How can a small protein grip a surface where an exposed strand edge, aromatic rings and charges of both signs lie side by side? Burying greasy groups pays, but polar groups that lose their water need new partners. Here a 94-residue minibinder faces that problem on an OmpA/MotB family protein from Pseudomonadaceae.

Target: DEMAKNLGLDALGKDIEVDISQKTVSFRLSSELLFESGQADLSPAGITALKPLLPVLEKNSQPILVQGHTDAEKIQNPRFPSNWELSSARAATVVRYLQANGVDGQRLRAVGFGDTHPLAGNESAEGRAKNRRVEVVLEAVANPPPQ

Starting binder: DDDYDYFTVKFNGKDLKAYYPKDDDDNPMEAFPNDDDDNAVEARKKVDGDKTYYYVMIYNFDTQDVTSIKYEEDDDGNLIPLAIYSSDDDYEIQ

Predicted structure:
Amino acid sequence: DEMAKNLGLDALGKDIEVDISQKTVSFRLSSELLFESGQADLSPAGITALKPLLPVLEKNSQPILVQGHTDAEKIQNPRFPSNWELSSARAATVVRYLQANGVDGQRLRAVGFGDTHPLAGNESAEGRAKNRRVEVVLEAVANPPPQ
Amino acid sequence: DDDYDYFTVKFNGKDLKAYYPKDDDDNPMEAFPNDDDDNAVEARKKVDGDKTYYYVMIYNFDTQDVTSIKYEEDDDGNLIPLAIYSSDDDYEIQ
């Protein structure tokens, strides 16, 4: 509750799923919202969905890891030879957007996981949809002082 | 970053730094924002038996082209390209 208040999570729209743990806060966005199918450039809707995250990230200086994830289905776009390259390019594009909008580049890393880190089973369409995502992972401040 | 090392890829006349984690040979591809505004570069190291491989992805933000390279490290520490893919007809790697 105090961490959510300090980060301003109430201002996030419904397009960002938040997962809070003892060590990290993860912001999940669906790839279908952020990108066109099989592409790595941000759509206008994707930019709109990401904008509310900027003031949340501004509230501290902790490291940020942007993770790209796919489902287990083979890529149908000839530009990307595998899910690894697609997920990597997508994560890098989000990092570039954040940096261009004022996030300190020294905080930022991008990583592509391809299909190796599923949230749900790939056997169902619902599970595959959950797996097609970008996660922006913010490290929590260890032992923050009471203020 | 103290946890990362890098090597240089000459790509389309530019020196691009390919950062990879130093201490974990099964890490996923990772990238940092680079000094180069046009390209993202992600890399990882993979040890398979007594062979060491490096995988590099270069993504151009303007053209949306992808170039992917698999290197093998030889006994002298040189990186020898084993496989290259590119969506760009005019790429150059040295």
């Amino acid at each position: 509750d105090e961490m959510a208040k300090n980060l301003g999570l109430d201002a996030l729209g419904k397009d960002i799923e938040v997962d809070i743990s003892q060590k990290t806060v993860s912001f999940r966005l669906s790839s279908e919202l952020l990108f066109e199918s099989g592409q790595a450039d941000l759509s206008p809707a994707g930019i709109t969905a990401l904008k509310p995250l900027l003031p949340v990230l501004e509230k501290n200086s902790q490291p940020i890891l942007v993770q790209g994830h796919t489902d287990a289905e083979k890529i149908q776009n000839p530009r990307f030879p595998s899910n690894w390259e697609l997920s990597s390019a997508r994560a890098a594009t989000v990092v570039r957007y954040l940096q261009a909008n004022g996030v300190d580049g020294q905080r930022l890393r991008a990583v592509g996981f391809g299909d190796t880190h599923p949230l749900a089973g790939n056997e169902s369409a619902e599970g595959r949809a959950k797996n097609r995502r970008v996660e922006v992972v913010l490290e929590a401040v260890a032992n923050p002082p009471p203020q | 970053d103290d946890d990362y090392d890098y090597f240089t890829v000459k790509f389309n006349g530019k020196d691009l730094k390919a950062y990879y984690p130093k201490d974990d040979d099964d890490n996923p591809m990772e990238a940092f924002p680079n000094d180069d505004d046009d390209n993202a570069v992600e890399a990882r190291k993979k040890v398979d038996g007594d062979k060491t491989y490096y995988y590099v992805m270069i993504y151009n933000f303007d053209t949306q082209d992808v170039t992917s390279i698999k290197y093998e490290e030889d006994d002298d520490g040189n990186l020898i390209p084993l496989a290259i893919y590119s969506s760009d007809d005019d790429y150059e790697i040295q």

All structures and effects here come from computation, not experiment. Mutations are always in the binder, and each variant is built on and compared with the working design, the best so far.

Binder E30 rests against target V111, and binder S87 against target R79. Would the binder bind better or worse after E30D+S87T?

Prediction: Neither, it should be similar. D30 trades V111 for a salt bridge with target R109, and T87 still meets R79. Gains and losses may cancel, and neither mutation is kept.

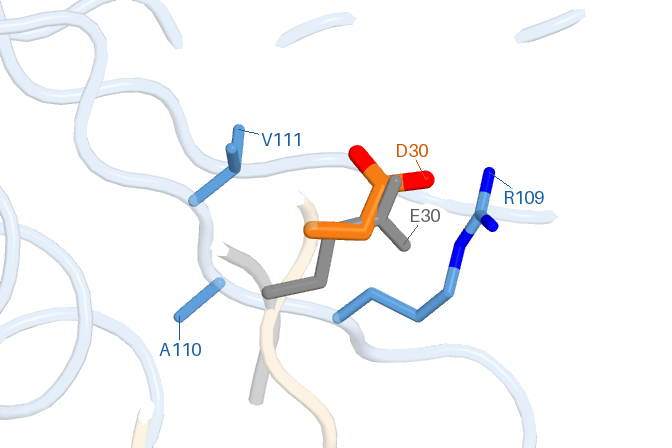
E30D near target R109, A110 and V111, with the old side chain gray, the new one orange and target residues blue. Only one of the repeated predictions is pictured each time, with dashes for its possible hydrogen bonds; a bond that most other predictions lack is treated as absent in the text.

Binder P28, in a loop, lies against target V111 and F113. Is P28G harmful or helpful?

Prediction: Helpful, apparently, and it joins the working design. G28 only grazes target V111, G112 and F113, so the contacts do not explain the gain.

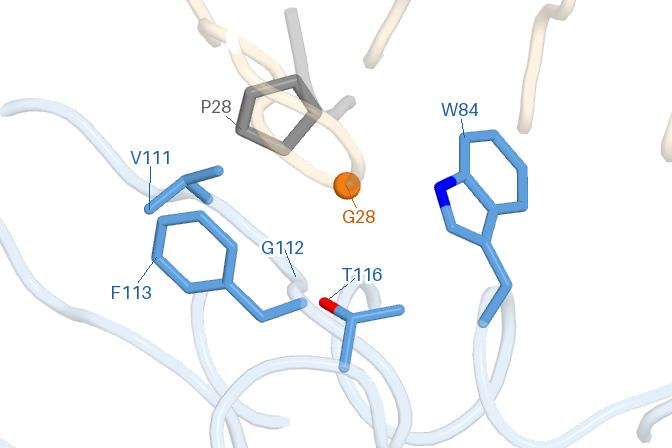
P28G with target W84, V111, G112, F113 and T116.

Binder Q64, on a strand, touches target D41 and makes a backbone hydrogen bond to target R79. Binder loop residue D37 has no lasting contact. Can D37L+Q64K out-bind the working design?

Prediction: Yes, it can, and both mutations carry forward. K64 keeps those contacts and adds a salt bridge with D41, while L37 stays unengaged. The charge pair is the likelier cause, though it is not tested alone.

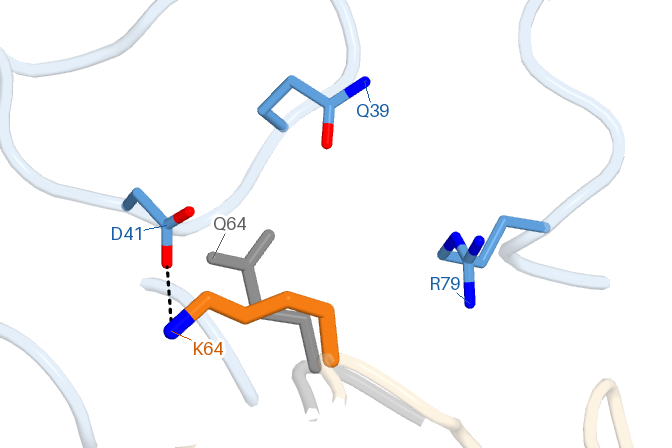
Q64K with target Q39, D41 and R79.

On neighboring binder strands, Y55 contacts target W84, and V66 contacts target F80 and E85. Would binding be better or worse after Y55R+V66T?

Prediction: Far worse, apparently. The variant cannot be placed reliably on the target, so its contacts are unknown. Both mutations add polarity beside aromatic rings, and either could be responsible.

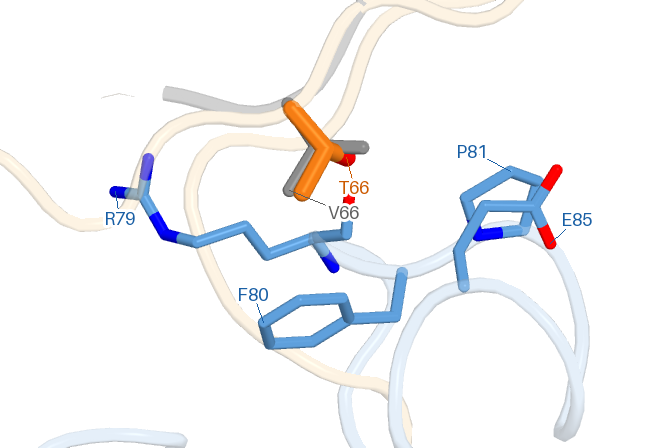
V66T, laid onto the earlier design's pose, with target R79, F80, P81 and E85.

Binder strand residue T67 makes no stable contact with the target. Is T67I harmful or helpful?

Prediction: Very harmful, apparently. I67 makes none either. Binder Y85 loses its hydrogen bond to the backbone of target R79, while binder S87 gains contact with that arginine. The effect may be indirect, and these shifts hardly explain its size.

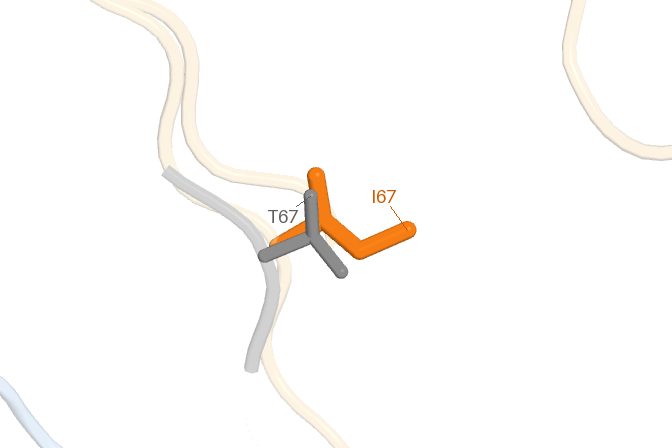
T67I, with no target residue close enough to draw.

Binder strand residue E42 hydrogen-bonds to target S88 and the backbone of target G112. Binder D50, in a loop, has no steady partner. Can E42L+D50G out-bind the working design?

Prediction: Yes, it can, and both are kept. L42 nestles against target S88 and A110, G50 stays unengaged, and binder M29 regains a backbone hydrogen bond with G112. Leucine plausibly suits this spot because burying a carboxylate is costly, although D50G may contribute.

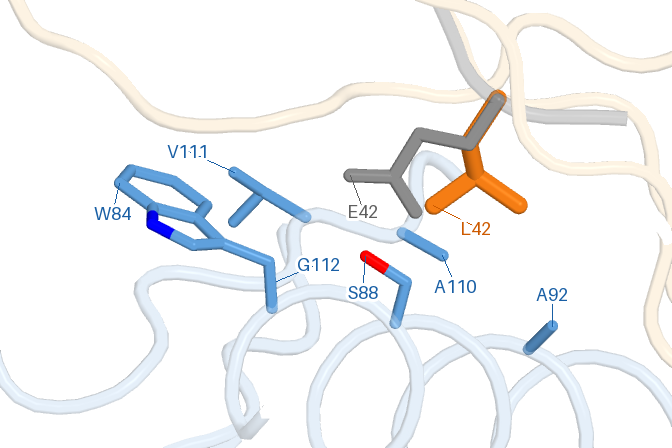
E42L with target W84, S88, A92, A110, V111 and G112.

Binder D1 forms a salt bridge with target R109, and binder L42 meets target S88 and A110. Would the binder bind better or worse after D1Y+L42I?

Prediction: Worse, apparently. Y1 loses the bridge and merely brushes target Q106, while I42 loses A110. Binder M29 also lets go of target W84 and G112. The missing charge, isoleucine's branching near the backbone, or both may be responsible.

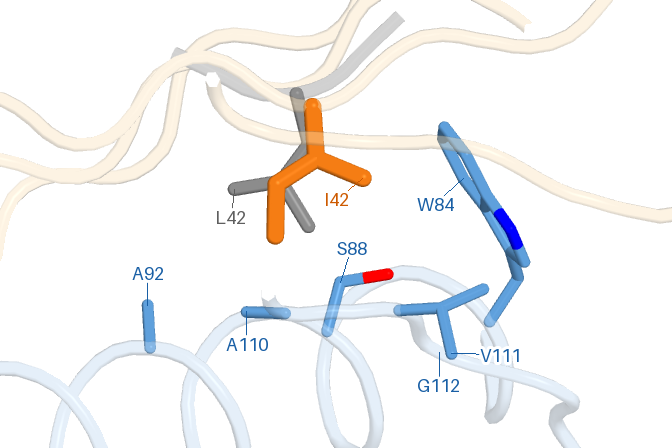
L42I with target W84, S88, A92, A110, V111 and G112.

Binder loop residue N27 grazes target F113, while binder strand residue A83 has no lasting contact. Is N27P+A83K harmful or helpful?

Prediction: Neither, apparently, so the working design stands. P27 brushes target W84 and K83 finds no partner, suggesting that both positions are peripheral.

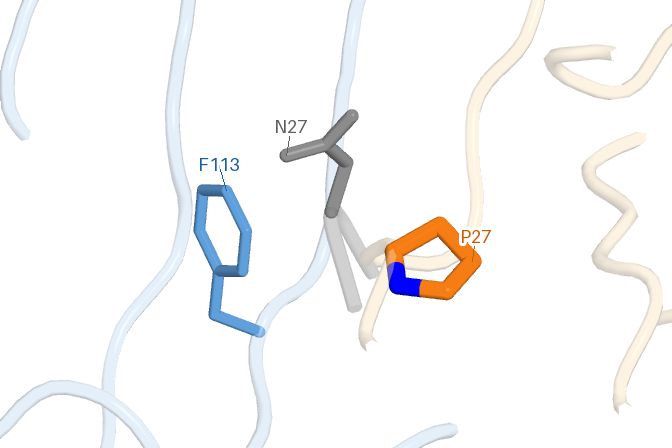
N27P with target F113.

Binder N27 lies at the fringe of target F113, and binder E30 leans on target V111. Can N27W+E30M out-bind the working design?

Prediction: No, it ties and is set aside. W27 settles against F113, but M30 only skims target R109 and A110, and binder M29 loses its backbone bond to target G112. Added aromatic contact may offset poorer strand pairing.

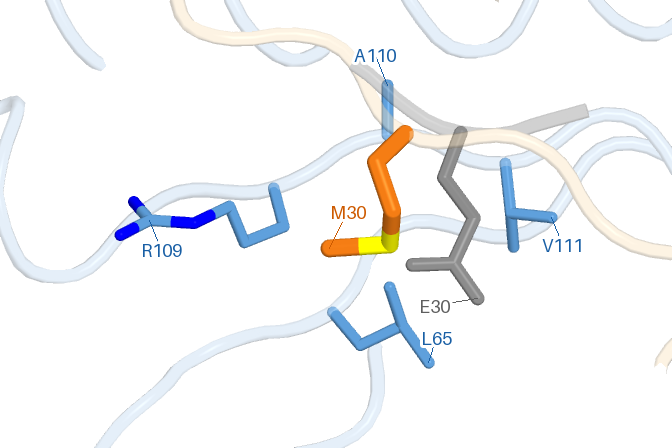
E30M with target L65, R109, A110 and V111.

Binder M57 reaches from a strand to E85, S88 and A89 on a target helix. Would binding be better or worse after M57F?

Prediction: Worse, apparently. F57 touches the same residues, and binder F61 even gains target T93, so the contacts leave the loss unexplained. A rigid ring may fit this helix less comfortably than flexible methionine.

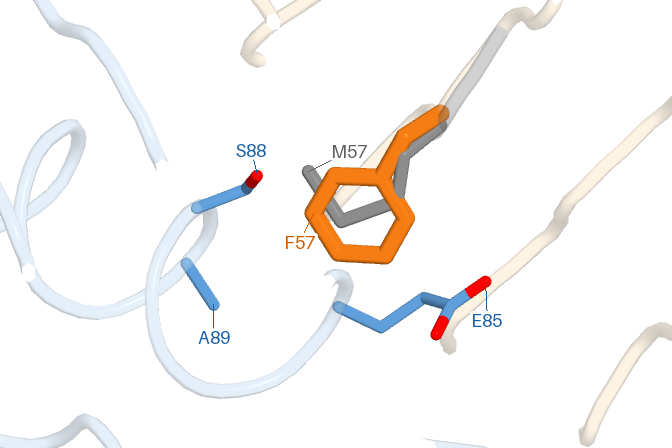
M57F with target E85, S88 and A89.

In the binder's loops, P33 grazes target G105 and L108, and F61 lies on target A92 and R96. Is P33K+F61K harmful or helpful?

Prediction: Very harmful, apparently. K33 has no steady contact. K61 still touches R96 and adds a backbone hydrogen bond to it, but loses A92. Swapping a ring for a positive charge beside arginine is probably costly, though losing proline may also matter.

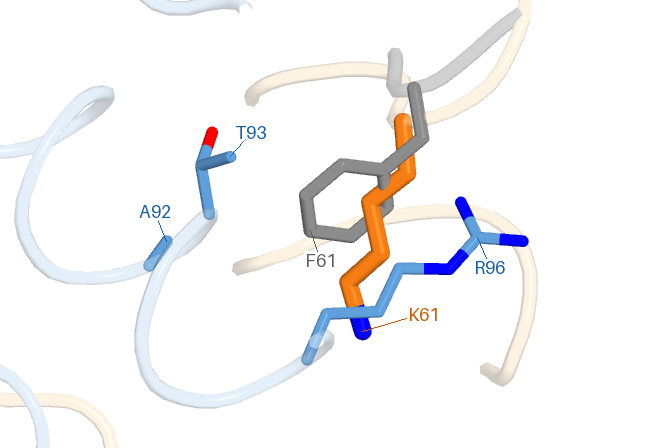
F61K with target A92, T93 and R96.

Binder strand residue R44 rests on target W84, and binder V66 on target F80 and E85. Can R44M+V66S out-bind the working design?

Prediction: No, it falls short. M44 keeps W84, but S66 holds only F80, and binder Y85 and S87 lose hydrogen bonds to target R79. Like the V66T variant, this suggests that position 66 prefers a nonpolar side chain, though neither isolates it.

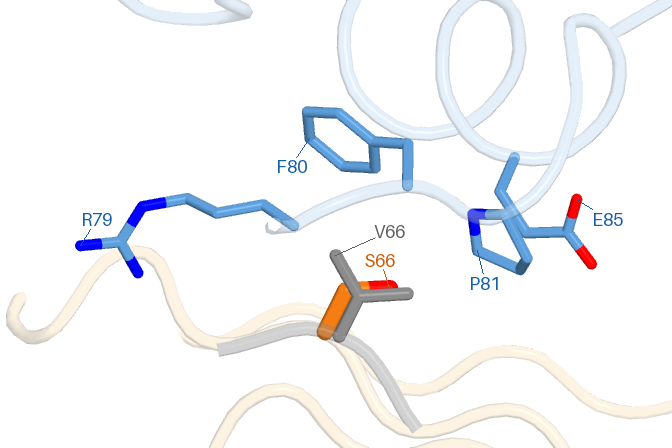
V66S with target R79, F80, P81 and E85.

Binder N27 makes only glancing contact with target F113. Would the binder bind better or worse after N27P alone?

Prediction: Neither, it should be similar, and N27 stays. P27 again skims target W84, apparently exchanging one marginal contact for another.

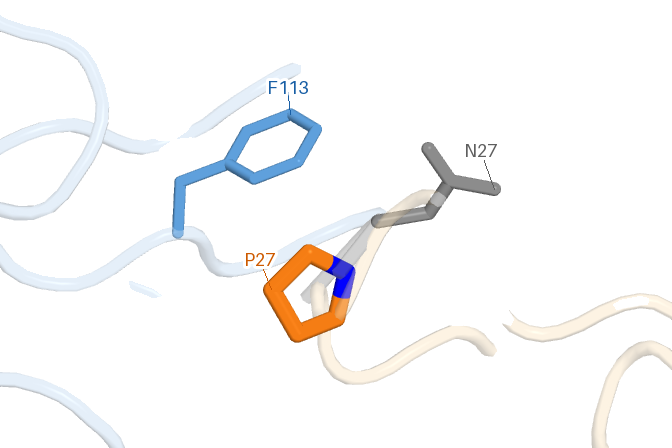
N27P beside target F113.

Binder loop residue N34 has no stable partner on the target. Is N34T harmful or helpful?

Prediction: Neither, apparently, and it is not kept. T34 is equally unengaged. Binder M29 loses contact with target W84 at no evident cost.

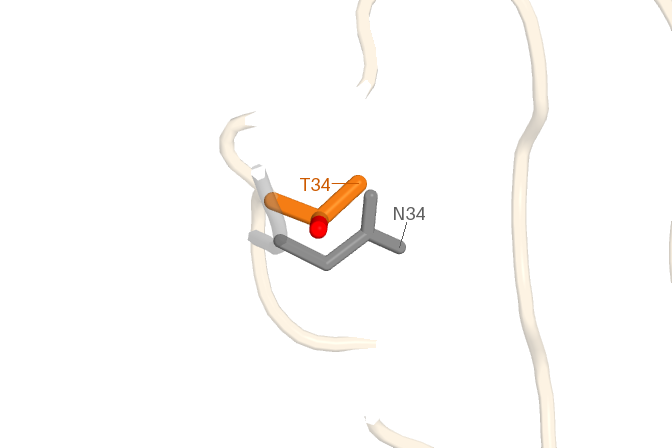
N34T, with no target residue near enough to show.

Binder G28 lightly touches target W84, V111, G112 and F113. Can the G28P variant out-bind the working design?

Prediction: No, it ties, and glycine stays. P28 grazes the same residues except F113. Since reversal does not undo the earlier gain, glycine's advantage may depend on the surrounding sequence.

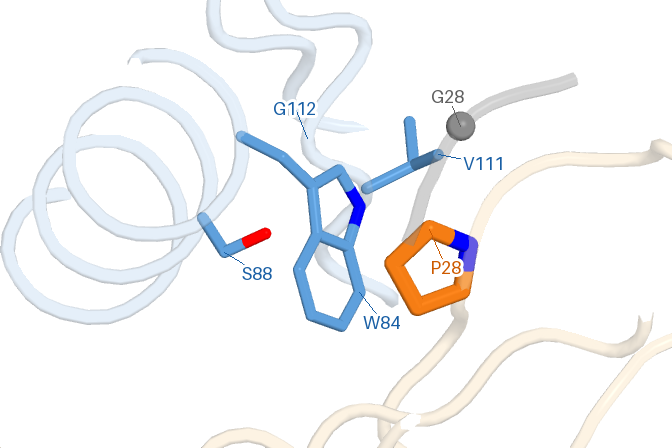
G28P, with the old binder laid onto the new pose, beside target W84, S88, V111 and G112.

Binder D1 pairs with target R109, and binder F61 covers target A92 and R96. Would binding be better or worse after D1G+F61K?

Prediction: Far worse, apparently. G1 loses the salt bridge, and K61 retains only R96. Both F61K variants suffer badly, which points to the lost ring, but each carries a second mutation.

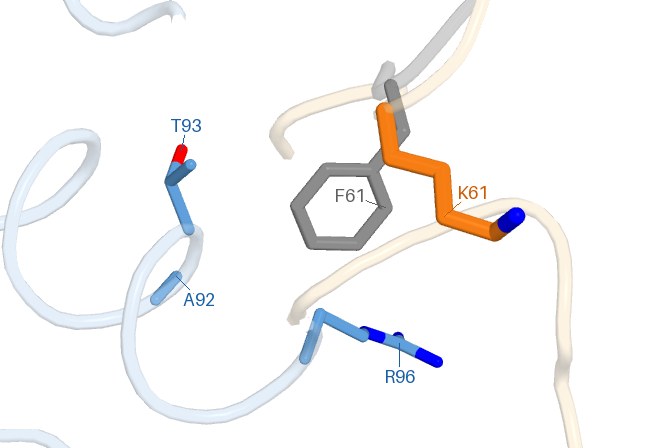
F61K beside target A92, T93 and R96.

The best design overall carries P28G+D37L+E42L+D50G+Q64K and is predicted to bind far better than the start.

Final binder: DDDYDYFTVKFNGKDLKAYYPKDDDDNGMEAFPNDDLDNAVLARKKVDGGKTYYYVMIYNFDTKDVTSIKYEEDDDGNLIPLAIYSSDDDYEIQ

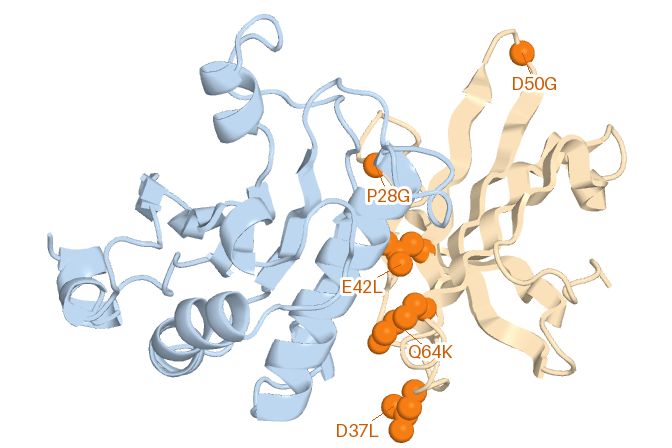
The final complex, with the target pale blue, the binder pale orange and side chains that differ from the start as orange spheres.

What does this target want? The predictions favor a binder whose backbone at positions 29 and 31 pairs with target G112 and A110, with leucine at 42 between that strand and the adjacent helix. Along the helix they favor flexible methionine at binder position 57 and, less certainly, phenylalanine at 61 and valine at 66. Complementary charges surround this core, with binder K64 facing target D41 and binder D1 facing target R109. Binder Y59, S68 and Y85 also line the modelled interface but are never varied.

The predictions disfavor a phenyl ring at binder position 57 and isoleucine at 67. Paired mutations also caution against lysine at 61, polar residues at 66, arginine at 55, isoleucine at 42 and removing the charge at 1.